Varying a nanobody against elongation factor 1-beta

The target is elongation factor 1-beta from a Candidatus Woesearchaeota archaeon: MAGIIITFKVVLESPEVDFEAVKDKVISAIEGYDCDIGNATIEEVAYGIKAIKIIFLMDEKKGGTENLEEKLKEIEGVSSVEVLDVRRAVG

The starting nanobody, numbered sequentially along its chain: EVQLVESGGGLVQAGGSLRLSCAASGFTLSNNFVYWYRQAPGKEREWVAAIGSKDRTLYADSVKGRFTISRDNSKNTVYLQMNSLKPEDTAVYYCNVYQFLPDGNMAEYWGQGTQVTVSS

Backbone model:
């Protein structure tokens, strides 16, 4: 079992959403799932709508990301969670 | 130019220890993900250990309890301390780095490898 590198795209509901507050909650949820945040960046996905692009390390023994995705979708201000990339170790 | 250079390999008797180093130039290793892999002759490359940006560590079951990965940001280097070495640990060891870019993408780098040979 290996450490996998996962990239999430967390889309916010509207331009009025407090980006920093939601980002802090998203980071806390991922870290609380025993993951190591590598990078978190902002991007604009539509006029005024922002997304958080988060890269993190997770132990493959945790299974898939579905439970974490569900947790993130429950955060106030989050519209959607998309898995952009999953990189598994060879072997 | 970006480079990763592994060092510290060599010949050691079973039960012995070695410490491998992965030194980076052309970028800083801090806040990046670093992996160690190994490849024995005629076998597929296999993952050994990983260290995350906040120094969370993960190990393959075959090395857990014997190997320790660590980072020294002041030296821009990641280490693999290998204790209680077995002949089956014989392989070329590679470091692999995922550098996080400002645009939210990653660049991937590999070193040239360092040979570890464990004799019985």
């Amino acid at each position: 079992m290996a450490g996998i590198i996962i990239t999430f795209k967390v889309v916010l509901e509207s331009p009025e959403v407090d980006f920093e507050a939601v980002k802090d909650k998203v980071i806390s949820a991922i870290e609380g799932y025993d993951c190591d945040i590598g990078n978190a960046t902002i991007e604009e996905v539509a006029y005024g709508i922002k997304a958080i692009k988060i890269i993190f390390l997770m132990d493959e023994k945790k299974g898939g990301t579905e439970n974490l995705e569900e947790k993130l979708k429950e955060i106030e201000g989050v519209s959607s969670v998309e898995v952009l990339d999953v990189r598994r170790a060879v072997g | 130019e970006v480079q990763l250079v592994e060092s510290g390999g060599g010949l050691v008797q079973a039960g012995g220890s070695l410490r491998l180093s992965c030194a980076a130039s052309g970028f800083t290793l801090s806040n990046n993900f670093v992996y160690w892999y190994r490849q024995a002759p005629g076998k597929e490359r296999e993952w050994v250990a990983a260290i995350g940006s906040k120094d969370r560590t993960l190990y393959a079951d075959s090395v857990k309890g014997r190997f320790t990965i660590s980072r020294d940001n002041s030296k821009n280097t990641v280490y693999l301390q290998m204790n209680s070495l077995k002949p089956e640990d014989t392989a070329v060891y590679y470091c692999n780095v995922y550098q996080f870019l400002p645009d939210g993408n990653m660049a991937e780098y590999w070193g040239q490898g360092t040979q570890v040979t464990v004799s019985s």

All structures and binding outcomes here are computed, not measured.

Problem: What does Phe33→Ile/Tyr59→Asp/Tyr98→Asn do to the starting nanobody? In CDR1, Phe33 lies against target Ile5, Ile37, Gly38, Phe56 and Leu57. Tyr59 (CDR2) grazes target Met1, and Tyr98 (CDR3) meets target Ile5.

Solution: Predicted affinity decreases sharply, and no reliable complex emerges. Removing aromatic rings from a hydrophobic patch may be responsible, though no change is isolated.

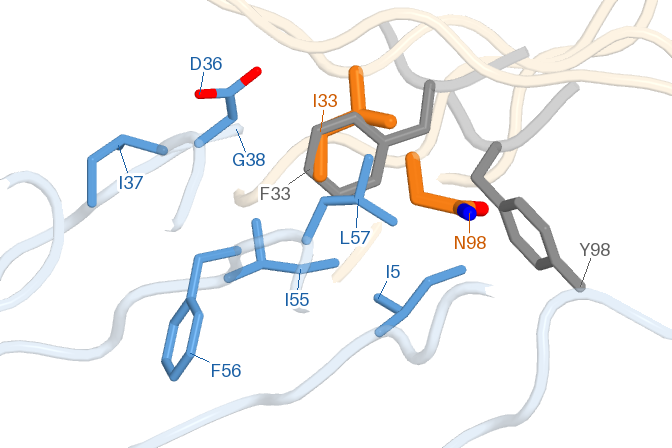
Phe33→Ile/Tyr98→Asn near target Ile5, Ile37 and Leu57, with old side chains gray, new ones orange and target residues blue. Here and below, any dashes link polar atoms that lie close in one sampled model; the text counts only contacts that most of the models share.

Problem: How does Phe33→Trp/Tyr98→Leu/Pro102→His compare with the start? Phe33 and Tyr98 share target Ile5, while Pro102 (CDR3) brushes target Thr41.

Solution: It underperforms badly in silico, with no dependable placement. Tryptophan might crowd the Phe33 site, but either accompanying change could contribute.

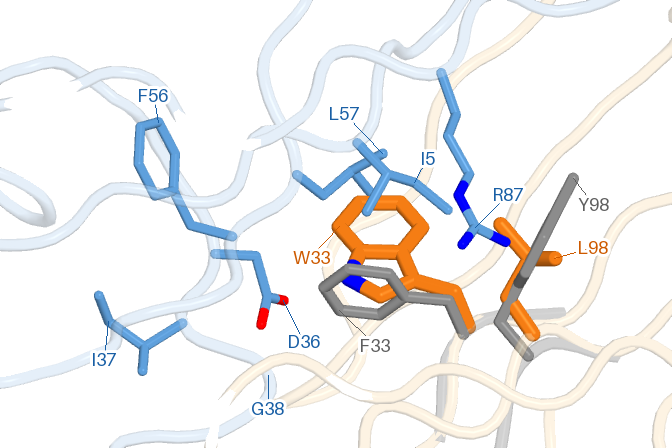
Phe33→Trp/Tyr98→Leu, overlaid on the earlier pose, near target Ile5, Leu57 and Arg87.

Problem: What follows from Ser53→Asn/Leu58→Asp/Asn105→Asp? In CDR2, Ser53 hydrogen-bonds to target Asp36 and the Ile37 backbone, and Leu58 rests on target Leu57 and Asp59. Asn105 (CDR3) hydrogen-bonds to target Lys53.

Solution: The variant is predicted to impair binding greatly. Asn53 loses the side-chain bond to Asp36, Asp58 loses leucine's packing, and Asp105 no longer engages Lys53. Placing a carboxylate near target Asp59 may add repulsion.

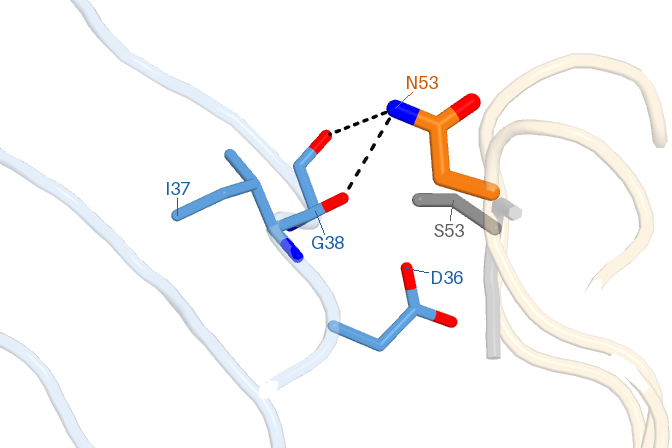
Ser53→Asn beside target Asp36, Ile37 and Gly38.

Problem: What about Arg56→Lys in CDR2? The arginine lies along target Asp34 and Asp36, forming a salt bridge with the former and a backbone hydrogen bond to the latter.

Solution: Predicted affinity increases, making this the best design so far. Lysine keeps those interactions and hydrogen-bonds to the Asp34 backbone. Binder Asp55 also gains a backbone bond to Asp36, and binder Tyr35 reaches target Leu57. The slimmer cation may let the loop settle against this acidic edge.

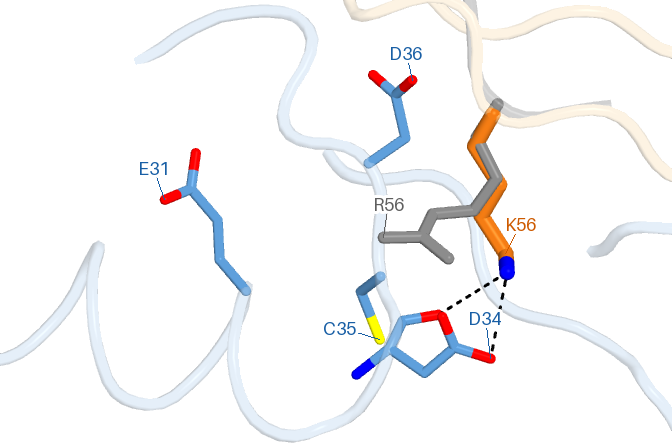
Arg56→Lys beside target Asp34, Cys35 and Asp36.

Problem: With Lys56 carried forward, how does CDR3 take Phe100→Tyr/Pro102→Leu/Gly104→Phe? Phe100 covers target Gly38, Asn39 and Ile55. Pro102 skims target Thr41, and Gly104 skims target Asn39, Thr41, Lys53 and Ile55.

Solution: This variant heavily underperforms in silico. Phe104 gains packing against Thr41 and Lys53, but Tyr100 retains only Ile55, Leu102 makes no lasting contact, and binder Asn105 loses its bond to Lys53. Replacing both proline and glycine may reshape the loop.

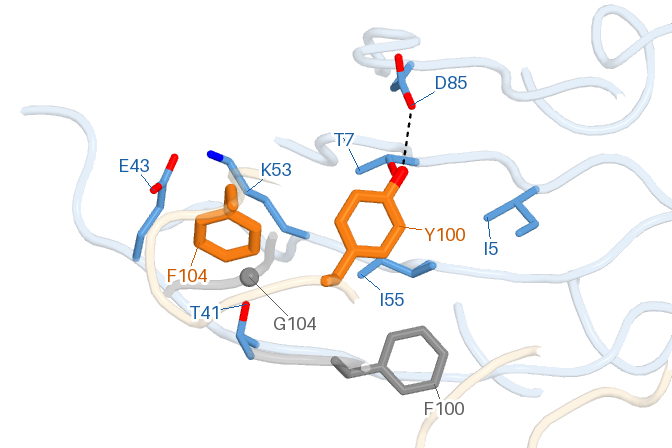
Phe100→Tyr/Gly104→Phe near target Thr41, Lys53 and Ile55.

Problem: What does Phe100→Leu do alone, replacing the ring that spans target Gly38, Asn39 and Ile55?

Solution: Predicted affinity decreases steeply. Leucine holds only Ile55, and binder Lys56 loses its bond to the target Asp34 backbone. Hydrophobicity alone seems insufficient: a flat ring probably suits the backbone exposed at Gly38.

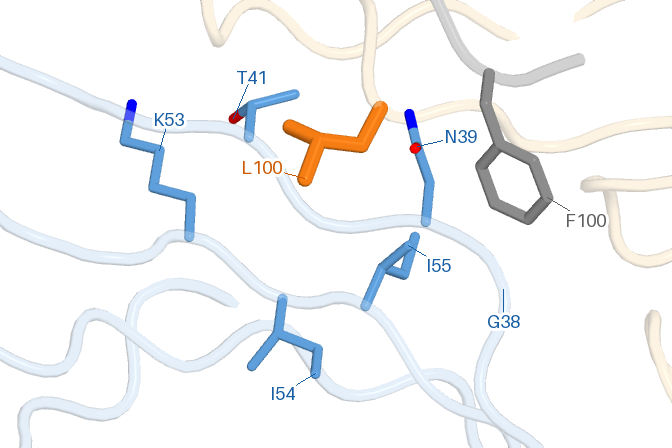
Phe100→Leu beside target Gly38, Asn39 and Ile55.

Problem: How does Ile51→Leu/Tyr98→Pro/Phe100→Tyr fare? Ile51 (CDR2) only grazes target Leu57, Tyr98 contacts target Ile5, and Phe100 covers target Gly38, Asn39 and Ile55.

Solution: It is predicted to impair binding severely, and its docking is uncertain. Proline could distort the base of CDR3, although the changes cannot be separated.

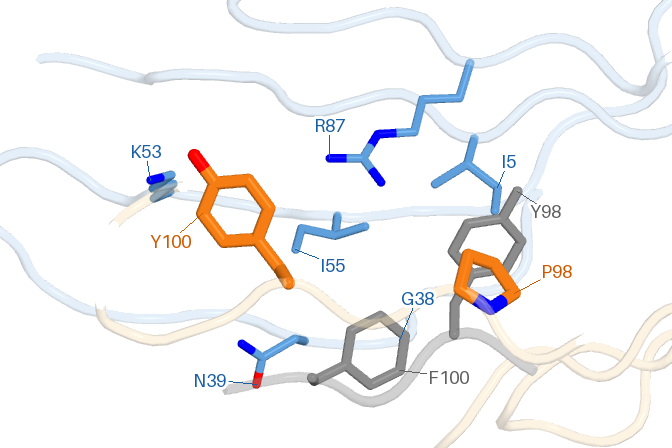
Tyr98→Pro/Phe100→Tyr, overlaid on the earlier pose, near target Ile5, Gly38 and Ile55.

Problem: What is the effect of Tyr59→His, where the tyrosine brushes target Met1?

Solution: Predicted affinity is essentially unchanged, and the change is not kept. Histidine makes no persistent target contact, suggesting a peripheral position.

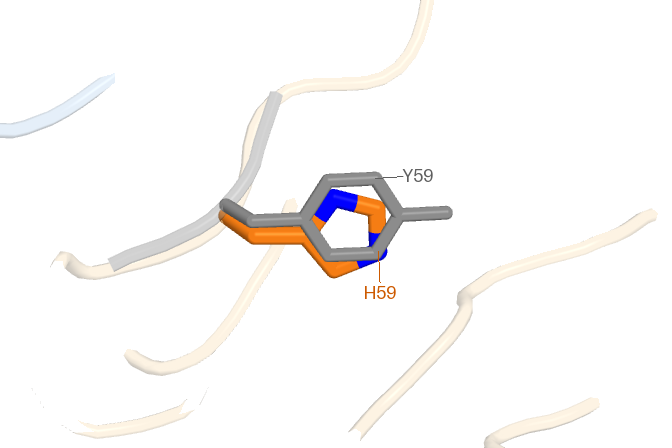
Tyr59→His, with no target residue close enough to draw.

Problem: What happens with Phe33→Trp/Leu58→Ile/Met106→Leu? Phe33 now touches target Ile5, Asp36 through Gly38, and Ile55 through Leu57. Leu58 meets target Leu57 and Asp59, and Met106 (CDR3) meets target Ile5, Ile55 and Arg87.

Solution: The variant underperforms in silico by a wide margin, yielding no trustworthy complex. All the replacements remain hydrophobic, so shape probably matters somewhere among these sites.

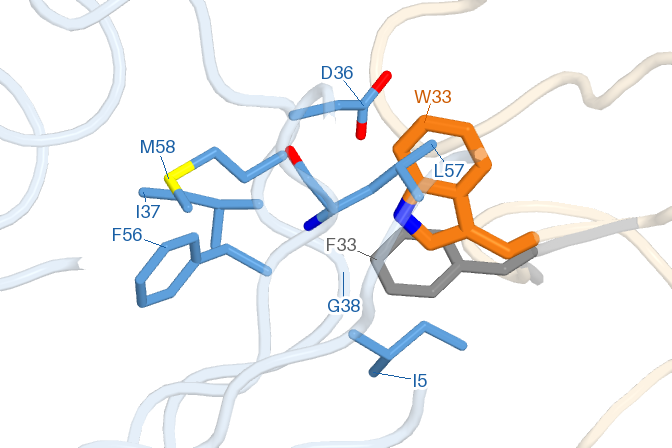
Phe33→Trp, overlaid on the earlier pose, near target Ile5, Gly38 and Leu57.

Problem: What comes of Met106→Asp, given methionine's contacts with target Ile5, Ile55 and Arg87?

Solution: A large decrease in predicted affinity follows. Aspartate merely grazes Ile55 and forms no salt bridge with Arg87, while binder Tyr35 loses contact with target Gly3 and Leu57. A short, charged side chain is probably a poor cover for these isoleucines.

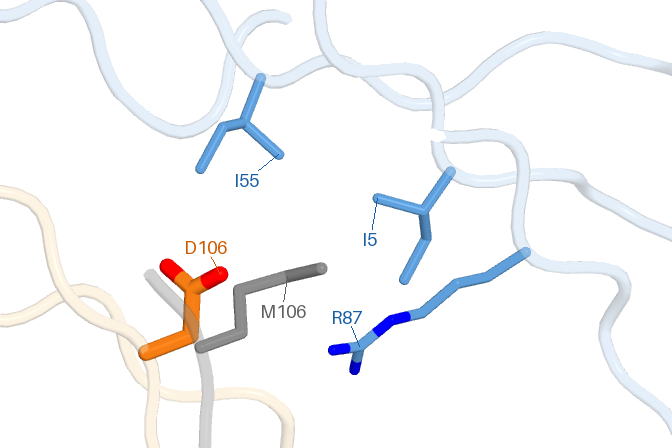
Met106→Asp near target Ile5, Ile55 and Arg87.

Problem: Where does Tyr35→Phe/Ser53→Ala/Asn105→Glu lead? Tyr35 (CDR1) hydrogen-bonds to the target Gly3 backbone and lies against target Ile5, Leu57 and Ala89. Ser53 now bonds to target Asp36 only through its own backbone, and Asn105 hydrogen-bonds to target Lys53.

Solution: The combination is predicted to improve binding and becomes the best design so far. Phe35 gives up the hydrogen bond but keeps the packing, Ala53 keeps the backbone bond, and Glu105 forms a salt bridge with Lys53. Glutamate's extra length may explain why it engages where aspartate did not, but no single change can be credited.

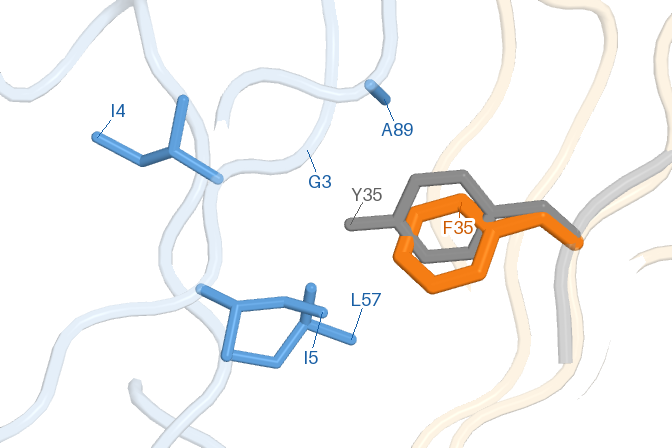
Tyr35→Phe among target Gly3, Ile5, Leu57 and Ala89.

Problem: With those changes retained, what does Leu58→His do at the contact with target Leu57 and Asp59?

Solution: It is predicted to impair binding drastically, leaving no credible binding arrangement. The more polar ring probably cannot reproduce leucine's fit against Leu57.

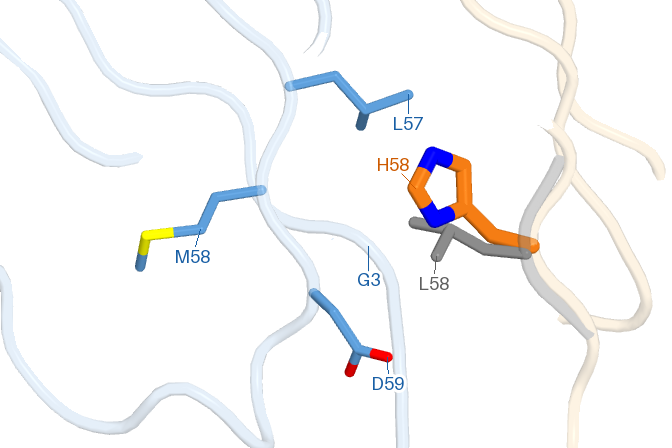
Leu58→His, overlaid on the earlier pose, near target Leu57, Met58 and Asp59.

Problem: How does Phe35→Val/Ala50→Leu/Gly52→Tyr perform? Phe35 touches target Ile5, Leu57 and Ala89. In CDR2, Ala50 and Gly52 lightly contact target Leu57, and Gly52 also skims target Asp36.

Solution: It underperforms greatly in silico, without a convincing pose. Valine may leave a gap, while the larger CDR2 side chains may crowd Leu57.

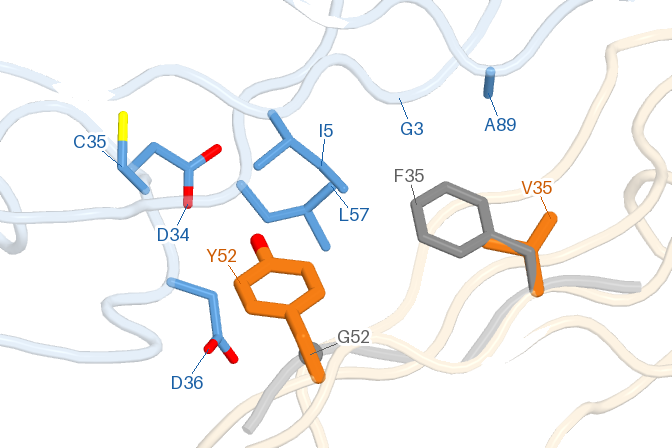
Phe35→Val/Gly52→Tyr, overlaid on the earlier pose, near target Ile5, Asp36 and Leu57.

Problem: What results from Phe35→Asp/Gly52→Lys/Tyr59→Arg? Phe35 covers target Ile5, Leu57 and Ala89, Gly52 sits near target Asp36 and Leu57, and Tyr59 grazes target Met1.

Solution: Predicted affinity decreases markedly, and the complex cannot be modelled reliably. Burying charge against hydrophobic residues is a plausible cause, as is crowding at position 52.

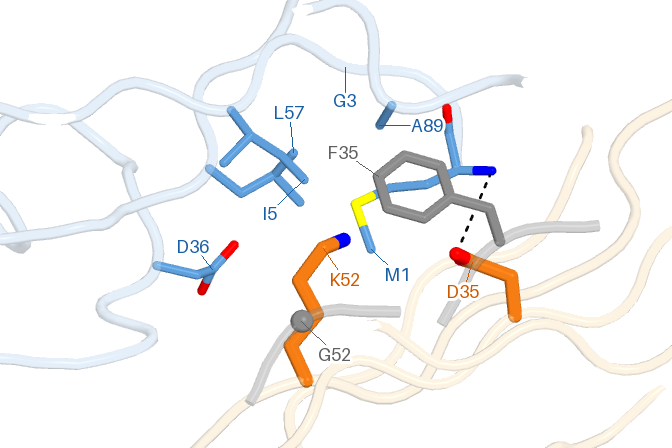
Phe35→Asp/Gly52→Lys near target Ile5, Asp36 and Leu57.

Problem: Does Tyr59→Met matter, at the light contact with target Met1?

Solution: The variant performs about equally in silico and is set aside. Like histidine, methionine finds no stable contact, again suggesting that this side chain contributes little.

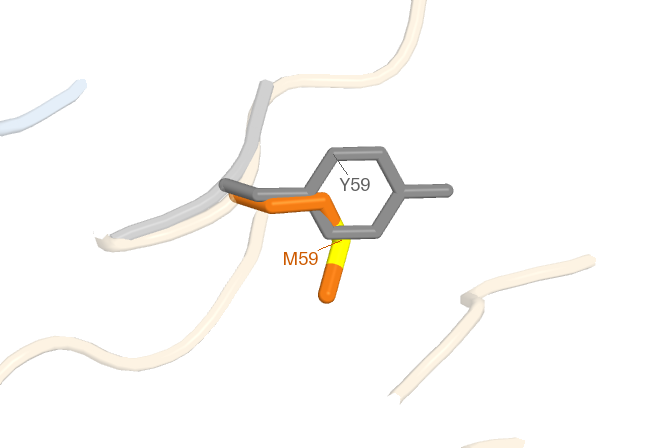
Tyr59→Met, with no target residue near enough to show.

Problem: What does Lys54→Arg do in CDR2, where lysine rests on target Asp36 and bonds to it through its backbone?

Solution: Predicted affinity holds level, so Lys54 stays. Arginine preserves those contacts and adds a salt bridge with target Glu31; the contacts do not explain why this brings no gain.

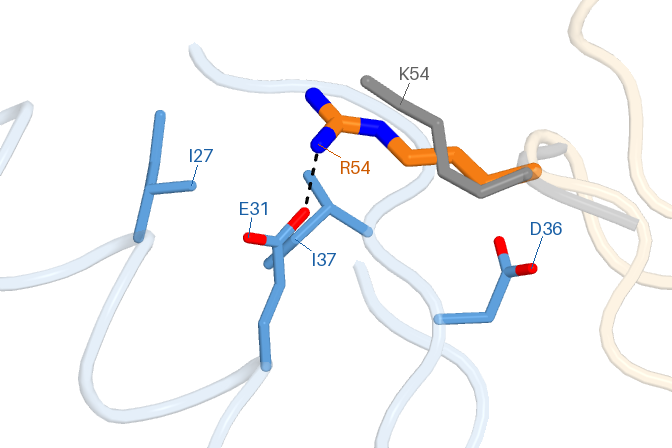
Lys54→Arg near target Glu31, Asp36 and Ile37.

The overall best design carries Tyr35→Phe/Ser53→Ala/Arg56→Lys/Asn105→Glu and far outperforms the start in silico, with a confidently predicted interface: EVQLVESGGGLVQAGGSLRLSCAASGFTLSNNFVFWYRQAPGKEREWVAAIGAKDKTLYADSVKGRFTISRDNSKNTVYLQMNSLKPEDTAVYYCNVYQFLPDGEMAEYWGQGTQVTVSS

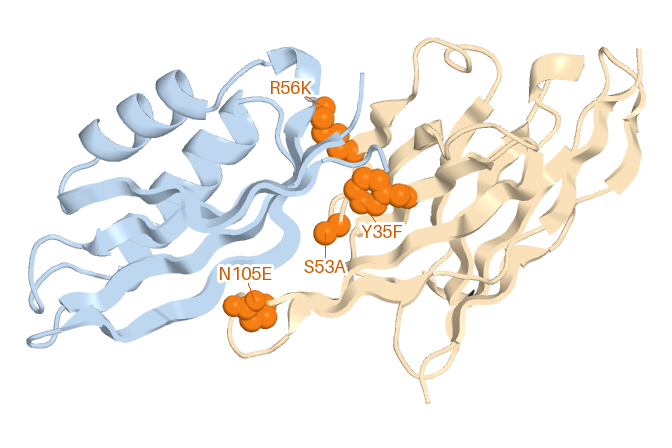
The final complex, with the target pale blue, the binder pale orange and changed side chains as orange spheres.

The predictions favor close-fitting hydrophobic cover over target Ile5, Ile55 and Leu57, supplied by binder Phe33, Phe35, Leu58, Tyr98, Phe100 and Met106. Single changes support leucine at 58, phenylalanine at 100 and methionine at 106; evidence for the others comes from combined changes. Framework Tyr37 and Trp47, never varied, extend the contact around target Ala89.

Around this patch, the predictions favor backbone hydrogen bonds from binder positions 53 to 56 to target Asp36, Lys56 facing target Asp34 and, less certainly, Glu105 facing target Lys53. Binder position 59 tolerates histidine or methionine, and 54 accepts lysine or arginine. They argue against polar or charged replacements on the hydrophobic patch, shrinking its aromatic rings and, tentatively, adding bulk at binder positions 33, 50 and 52.